# Walking through a minibinder interface on GrdX

The starting design was a 70-residue minibinder modelled against the GrdX protein of Acetomicrobium.

Target sequence: MIIISNNQRVTSFFNENEKVIFVEGSPLRVLREAKKYVHIGYALYGHPLAGNDRLWVNPYRTVVLVGPYKTINSRSVVAIEESIERLCYCVSYFDMNPSRLDDYSLIDYELLISMFPMQEFLIEDEKEVLL

Starting binder: GPFDVVRRYIRLFRGFVAEFPLSKDEIRGLLDQAQVLHDHAVRRSRDPADAASEREARETIRALRRQYLN

Predicted complex (target, then binder):
Amino acid sequence: MIIISNNQRVTSFFNENEKVIFVEGSPLRVLREAKKYVHIGYALYGHPLAGNDRLWVNPYRTVVLVGPYKTINSRSVVAIEESIERLCYCVSYFDMNPSRLDDYSLIDYELLISMFPMQEFLIEDEKEVLL
Amino acid sequence: GPFDVVRRYIRLFRGFVAEFPLSKDEIRGLLDQAQVLHDHAVRRSRDPADAASEREARETIRALRRQYLN
Repeated sequence: MIIISNNQRVTSFFNENEKVIFVEGSPLRVLREAKKYVHIGYALYGHPLAGNDRLWVNPYRTVVLVGPYKTINSRSVVAIEESIERLCYCVSYFDMNPSRLDDYSLIDYELLISMFPMQEFLIEDEKEVLL
Repeated sequence: GPFDVVRRYIRLFRGFVAEFPLSKDEIRGLLDQAQVLHDHAVRRSRDPADAASEREARETIRALRRQYLN
């Protein structure tokens, strides 16, 4: 599993346990990095624009990839290419207001965590109880 | 608490609807995402003291749907 993000809240959380790639810049740069992995056989875990409806205003983005597989996943190719195209059209809509950046960062992180079974995170948080 | 993210999202939502001429479909999508965050907060909530925050967030989302989506 590979996690690609421009959100330091995400990369700081996963940097010990998972392959994590920090991308400095806009969500468009995150998607372009993810595209490289899709084209070598990784599959998207969820939609790359999930959590940002049609407005694409959240300046933070996290993409999850699984694999690689022997065969390129055509659904992932279509999804990442369409997502890049949409973000190119909407680049001027990223909300860079400093008073809202922390809220956006937290929302991106919480949406990412919501994609995983709670058992993985409970095991780490409750390690002392189990031992 | 686990419902803080829902409250922060609702604050951003109120700013979006004030700043942008959003369609009903766009508003529905934003409120559906608020519901995803709320459902996740419910799953994470272990403390009975969170019940008031859960109820407040749930009722706020319901009221926003009524206000904007009829």

Two binder helices lay against the target's helical stretch from Asp102 to Ser114 and its neighboring loops. Leucines met hydrophobic patches, while arginines paired with the target's Asp102, Asp103 and Glu110. All structures and changes in binding described here were computed, not measured. Each step made replacements in the template, meaning the best design so far.

## Step 1: Q33N, H40R and R43L

On the binder's second helix, Gln33 touched the target's Leu111, His40 rested on Ile113 and Ser114, and Arg43 grazed Ser114. Grafting the three replacements onto the starting design improved its predicted grip, and this became the template.

The pose shifted. Asn33 hydrogen-bonded to the target's Gly51 backbone, Arg40 paired with Glu110 and lay against Ile113 and Met118, and Leu43 brushed Met118. No replacement could be credited alone.

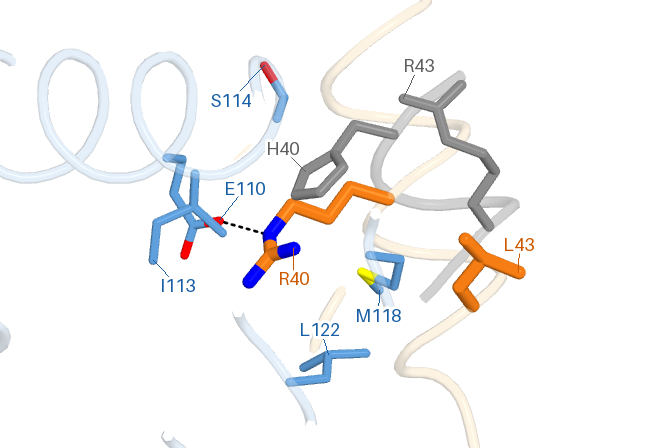
H40R and R43L near the target's Glu110, Ile113, Ser114 and Met118, with old side chains gray, new ones orange and target residues blue. Here and below, any dashes link polar atoms that lie close in one sampled model; the discussion ignores those that don't recur across predictions.

## Step 2: R8N, Y9L and R11N

On the first helix, Arg8 formed salt bridges with the target's Asp102 and Asp103, Arg11 paired with Asp103, and Tyr9 covered Leu55 and Ile107. Predicted affinity following these replacements fell sharply relative to the template.

The binder could not be placed reliably. Short, neutral asparagines probably left the acidic patch without partners, though losing the tyrosine may also have mattered.

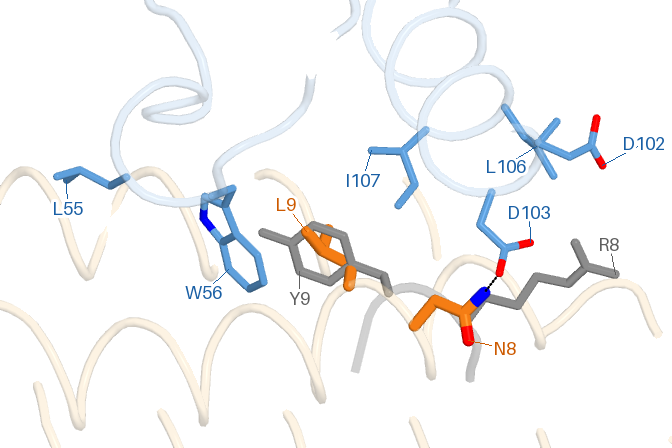
R8N and Y9L with the target's Leu55, Asp102, Asp103 and Ile107.

## Step 3: L30W

Leu30, on the second helix, touched the target's loop residues Arg54 and Leu55. The L30W variant showed poorer predicted binding.

Tryptophan kept these contacts and hydrogen-bonded to the Arg54 backbone, but the binder's Phe16 lost Leu55 and its Phe20 lost Val57. The bulky ring may have crowded its neighbors.

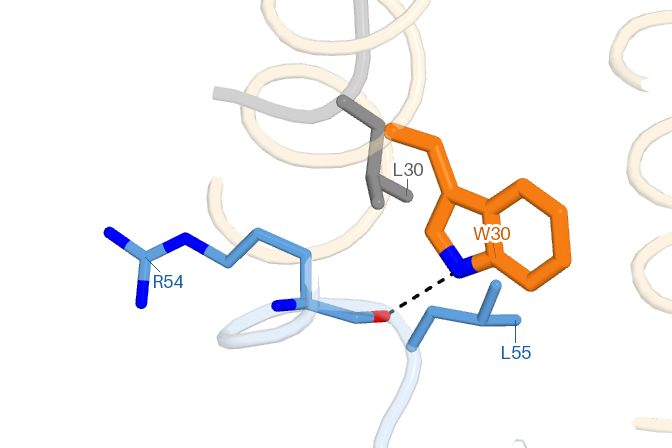
L30W beside the target's Arg54 and Leu55.

## Step 4: L12F

Leu12, on the first helix, sat among the target's Arg100, Asp103, Tyr104 and Ile107. Grafting L12F onto the template left its modelled grip about the same.

Phenylalanine kept all but Arg100. In a shifted pose, the binder's Glu19 paired with Arg100 while its Arg11 lost Asp103, so gains and losses perhaps cancelled.

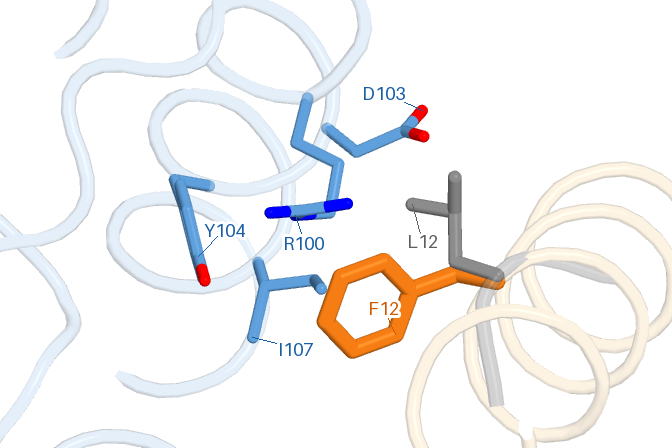
L12F with the target's Arg100, Asp103, Tyr104 and Ile107, the old binder laid onto the new pose.

## Step 5: Y9R, R40I and R46H

Tyr9 lay on the target's Leu55 and Ile107, and Arg40 reached Glu110, Ile113 and Met118. The binder's loop residue Arg46 had no lasting contact. Computed affinity decreased greatly after these replacements.

The pose moved. Arg9 paired with the target's Asp53 but left Leu55, Ile40 touched only Ser114, and His46 stayed unengaged. The new salt bridge apparently could not offset the lost contacts.

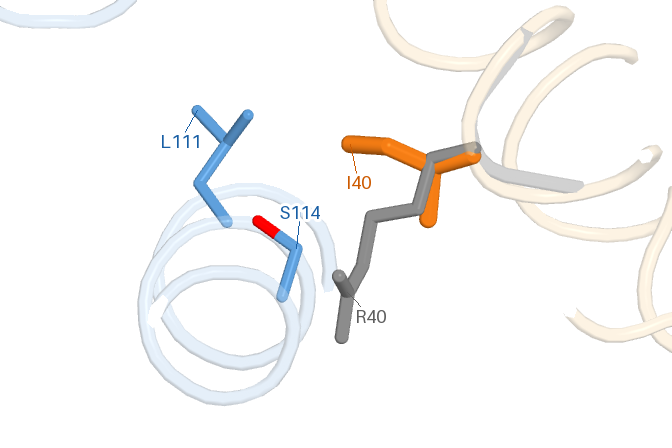
R40I near the target's Leu111 and Ser114, the old binder laid onto the new pose.

## Step 6: F16I

Phe16, on the first helix, lay along the target's loop from Arg54 to Val57. The F16I variant showed essentially unchanged predicted binding.

Isoleucine touched just Val57 and Tyr104, while the binder's Glu19 paired with Arg100. An aromatic ring seemed dispensable here.

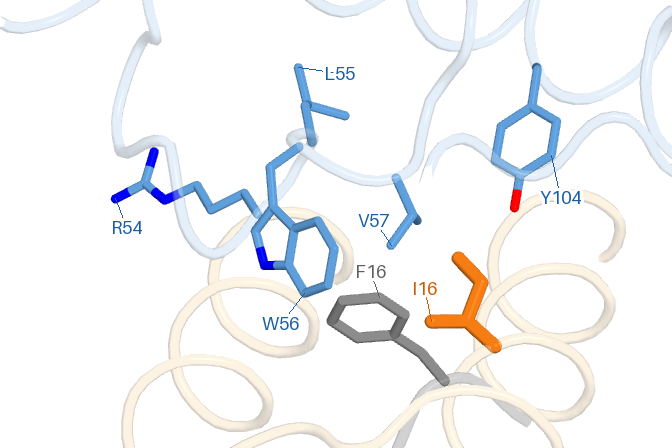
F16I with the target's Arg54 to Val57 loop and Tyr104.

## Step 7: V5W

Val5, early in the first helix, rested on the target's Leu106 and Glu110. Grafting V5W onto the template greatly loosened its predicted grip.

No dependable pose emerged. The indole was probably too large for the space between the helices of binder and target.

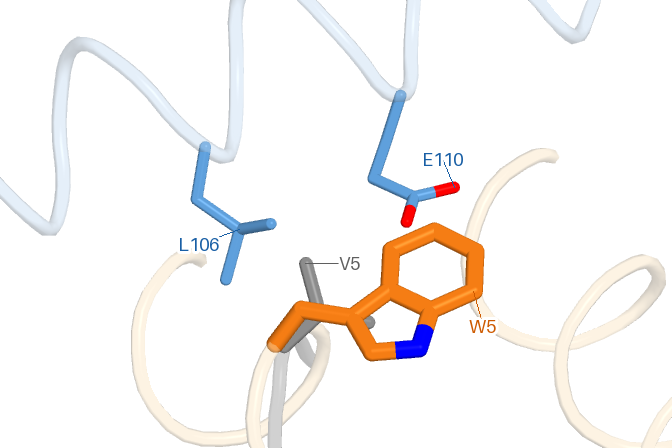
V5W beside the target's Leu106 and Glu110.

## Step 8: Y9R, N33Q and R40L

Tyr9 touched the target's Leu55 and Ile107, Asn33 touched Gly51 and Leu111, and Arg40 spanned Glu110, Ile113 and Met118. Against the template, expected affinity dropped steeply.

Gln33 preserved the Gly51 hydrogen bond, but Arg9 kept only Ile107 and Leu40 met only Ser114. The echo of step 5 implicated positions 9 and 40 without separating them.

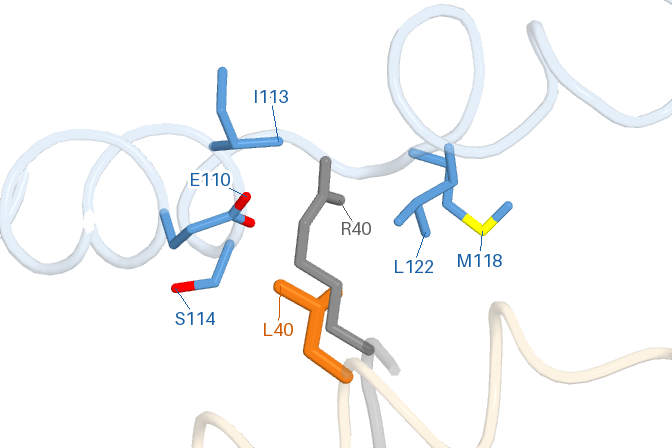
R40L near the target's Glu110, Ile113, Ser114 and Met118.

## Step 9: L37M

Leu37, midway along the second helix, nestled against the target's Glu110 and Leu111. The L37M variant showed much poorer modelled binding.

Methionine met Ile107 instead, the pose shifted, and the binder's Asn33 also lost Leu111. Leucine's branched shape likely seated the helix in a way the flexible methionine could not.

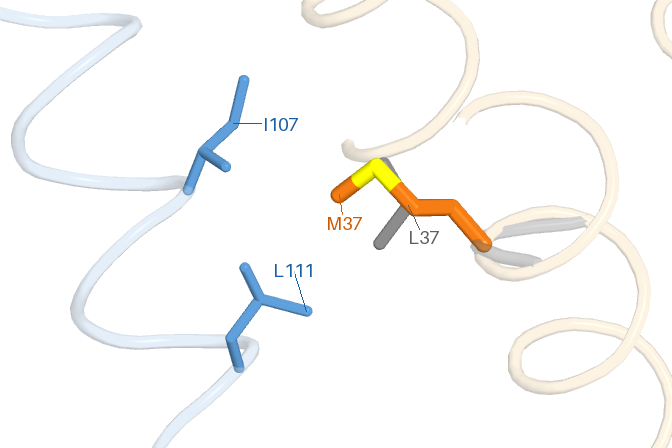
L37M with the target's Ile107 and Leu111, the old binder laid onto the new pose.

## Step 10: G15H

Gly15, in the first helix, made no consistent contact with the target. Grafting on G15H improved the predicted grip and gave a new template.

Histidine leaned on the target's Arg100, plausibly filling empty space, and replacing glycine may have steadied the helix. The binder's Arg40 lost its salt bridge to Glu110, suggesting that pairing was not essential.

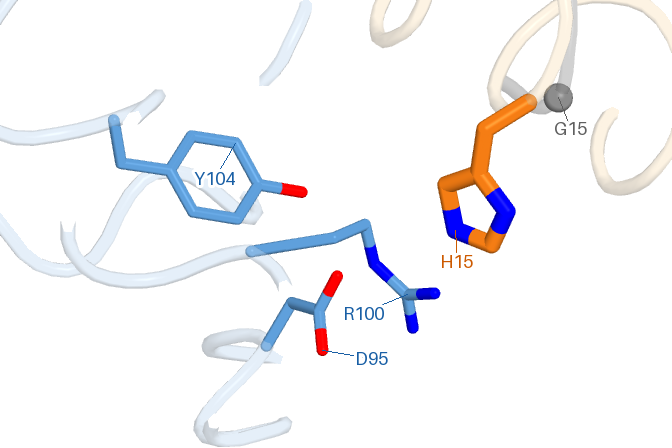
G15H near the target's Asp95, Arg100 and Tyr104.

## Step 11: V5I, F16L and R44Q

In this template, Val5 touched the target's Glu110, Phe16 touched Leu55, Val57 and Tyr104, and Arg44, on the second helix, paired with Glu110. Predicted affinity decreased following these replacements.

Ile5 added contact with Leu106 and Ile107, but Leu16 lost Tyr104 and Gln44 disengaged. The missing salt bridge was a plausible, unisolated cause.

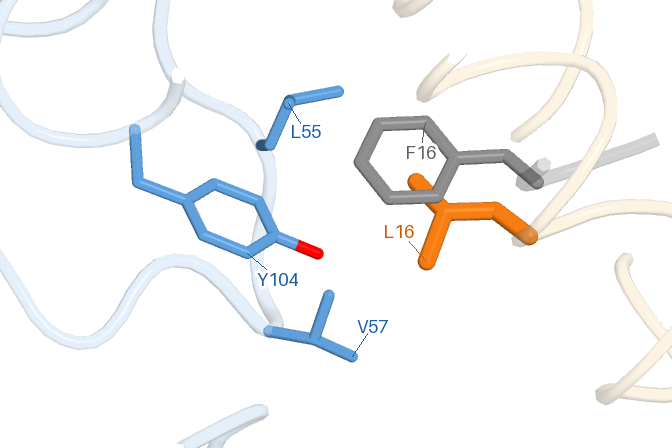
F16L with the target's Leu55, Val57 and Tyr104.

## Step 12: F16D

Phe16 spanned the target's Leu55, Val57 and Tyr104. The F16D variant showed about the same computed binding as the template.

Aspartate hydrogen-bonded to the backbone of Trp56 and Val57, and the binder's His15 bonded to Asp95. These polar contacts seemingly balanced the loss of the ring.

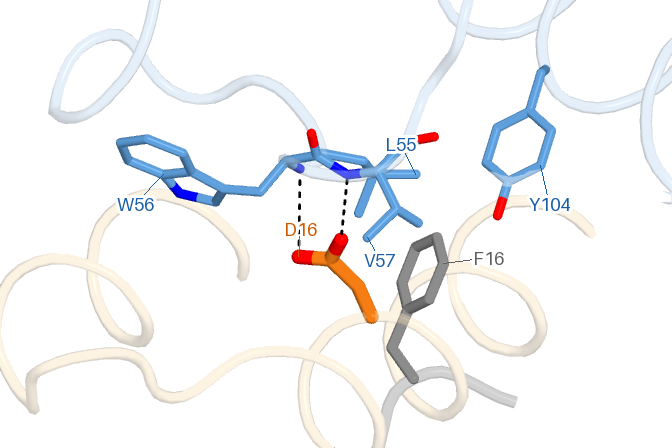
F16D beside the target's Leu55, Trp56, Val57 and Tyr104.

## Step 13: R8M, F16L and N33T

Arg8 paired with the target's Asp102 and Asp103, Phe16 touched Leu55, Val57 and Tyr104, and Asn33 bonded to Gly51. Grafting these replacements onto the template loosened its predicted grip considerably.

Met8 lay on Asp103, Leu106 and Ile107 without salt bridges, Leu16 lost Tyr104, and Thr33 kept the hydrogen bond. The pose shifted, and the binder's His15 left Arg100. As in step 2, removing the charge at position 8 was a likely contributor.

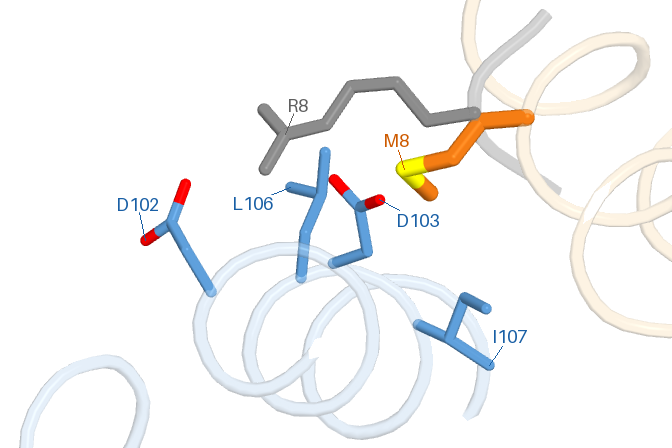
R8M with the target's Asp102, Asp103, Leu106 and Ile107.

## Step 14: H15R, E26Q and R46W

His15 rested on the target's Arg100, Glu26 on the second helix touched Arg54, and Arg46 remained free. Modelled affinity declined relative to the template.

Gln26 still touched Arg54, and Trp46 found no steady partner. Arg15 brought positive charge close to Arg100, so repulsion may have contributed, as may neutralizing Glu26.

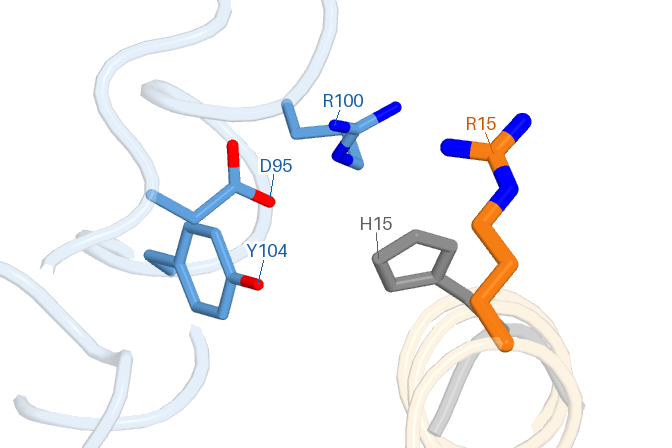
H15R near the target's Asp95, Arg100 and Tyr104.

## Step 15: F16E

The template still had Phe16 against the target's Leu55, Val57 and Tyr104. The F16E variant showed better predicted binding and was carried forward.

Glutamate lay along Leu55 to Val57 and hydrogen-bonded to the Trp56 and Val57 backbone. In a shifted pose, the binder's His15 bonded to both Asp95 and Arg100. Aspartate had made the same backbone bonds without a gain, so glutamate's extra length perhaps allowed a better fit.

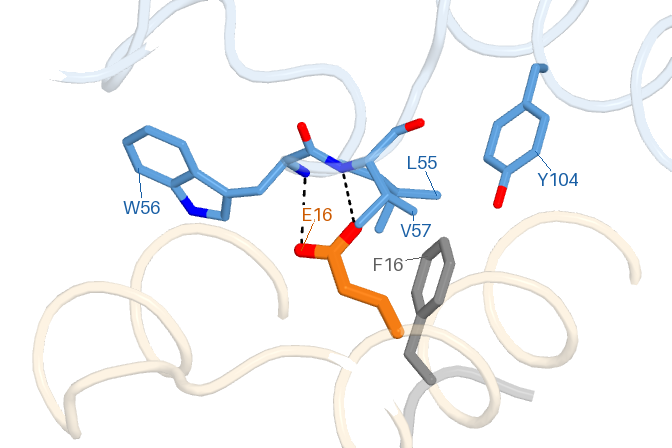
F16E beside the target's Leu55, Trp56, Val57 and Tyr104.

## Step 16: R40D

Arg40 now lay on the target's Ile113 and Ser114. Grafting R40D onto the template loosened its expected grip.

Aspartate touched only Ser114, like isoleucine and leucine before it. Lost reach probably mattered, and negative charge near the target's Glu110 may have added to the cost.

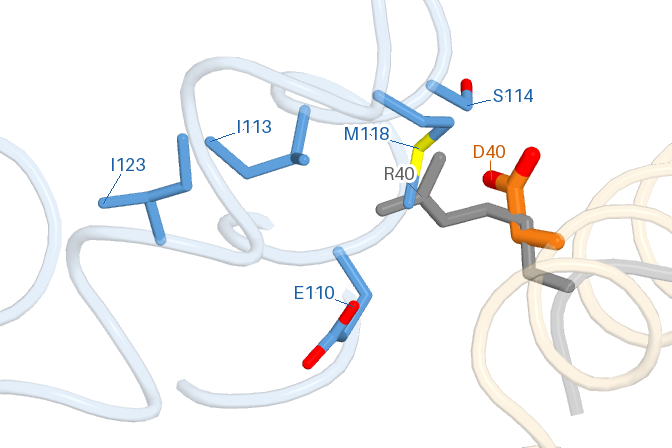
R40D near the target's Glu110, Ile113, Ser114 and Met118.

## What GrdX wants from a binder

The best design came from step 15 and carried G15H, F16E, Q33N, H40R and R43L. Its predicted binding was far better than the start's, with a confidently modelled interface.

Final binder: GPFDVVRRYIRLFRHEVAEFPLSKDEIRGLLDNAQVLHDRAVLRSRDPADAASEREARETIRALRRQYLN

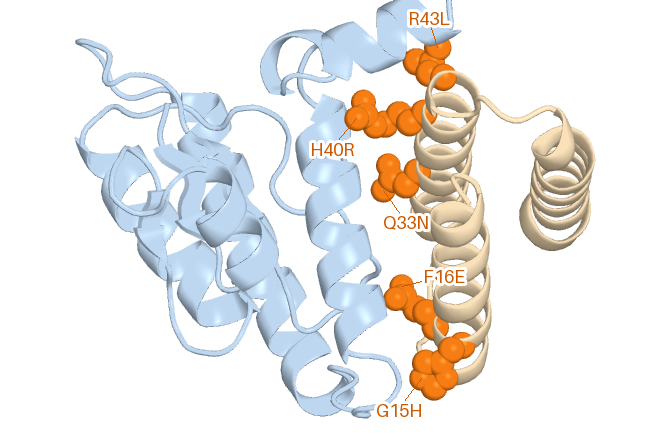
The whole final complex, with the target pale blue, the binder pale orange and side chains that differ from the start as orange spheres.

The predictions favored histidine at binder position 15, beside the target's Asp95 and Arg100, and glutamate at 16, bonding to the Trp56 and Val57 backbone. They favored keeping leucine at 30 against Leu55 and at 37 against Leu111, a compact residue at 5, and a long side chain at 40 reaching Ile113.

Evidence from combined replacements also supported arginines at 8, 11 and 44 facing the target's Asp102, Asp103 and Glu110, and tyrosine at 9 over Leu55 and Ile107. The models argued against tryptophan at 5 or 30, methionine at 37, aspartate at 40 and, less certainly, arginine at 15.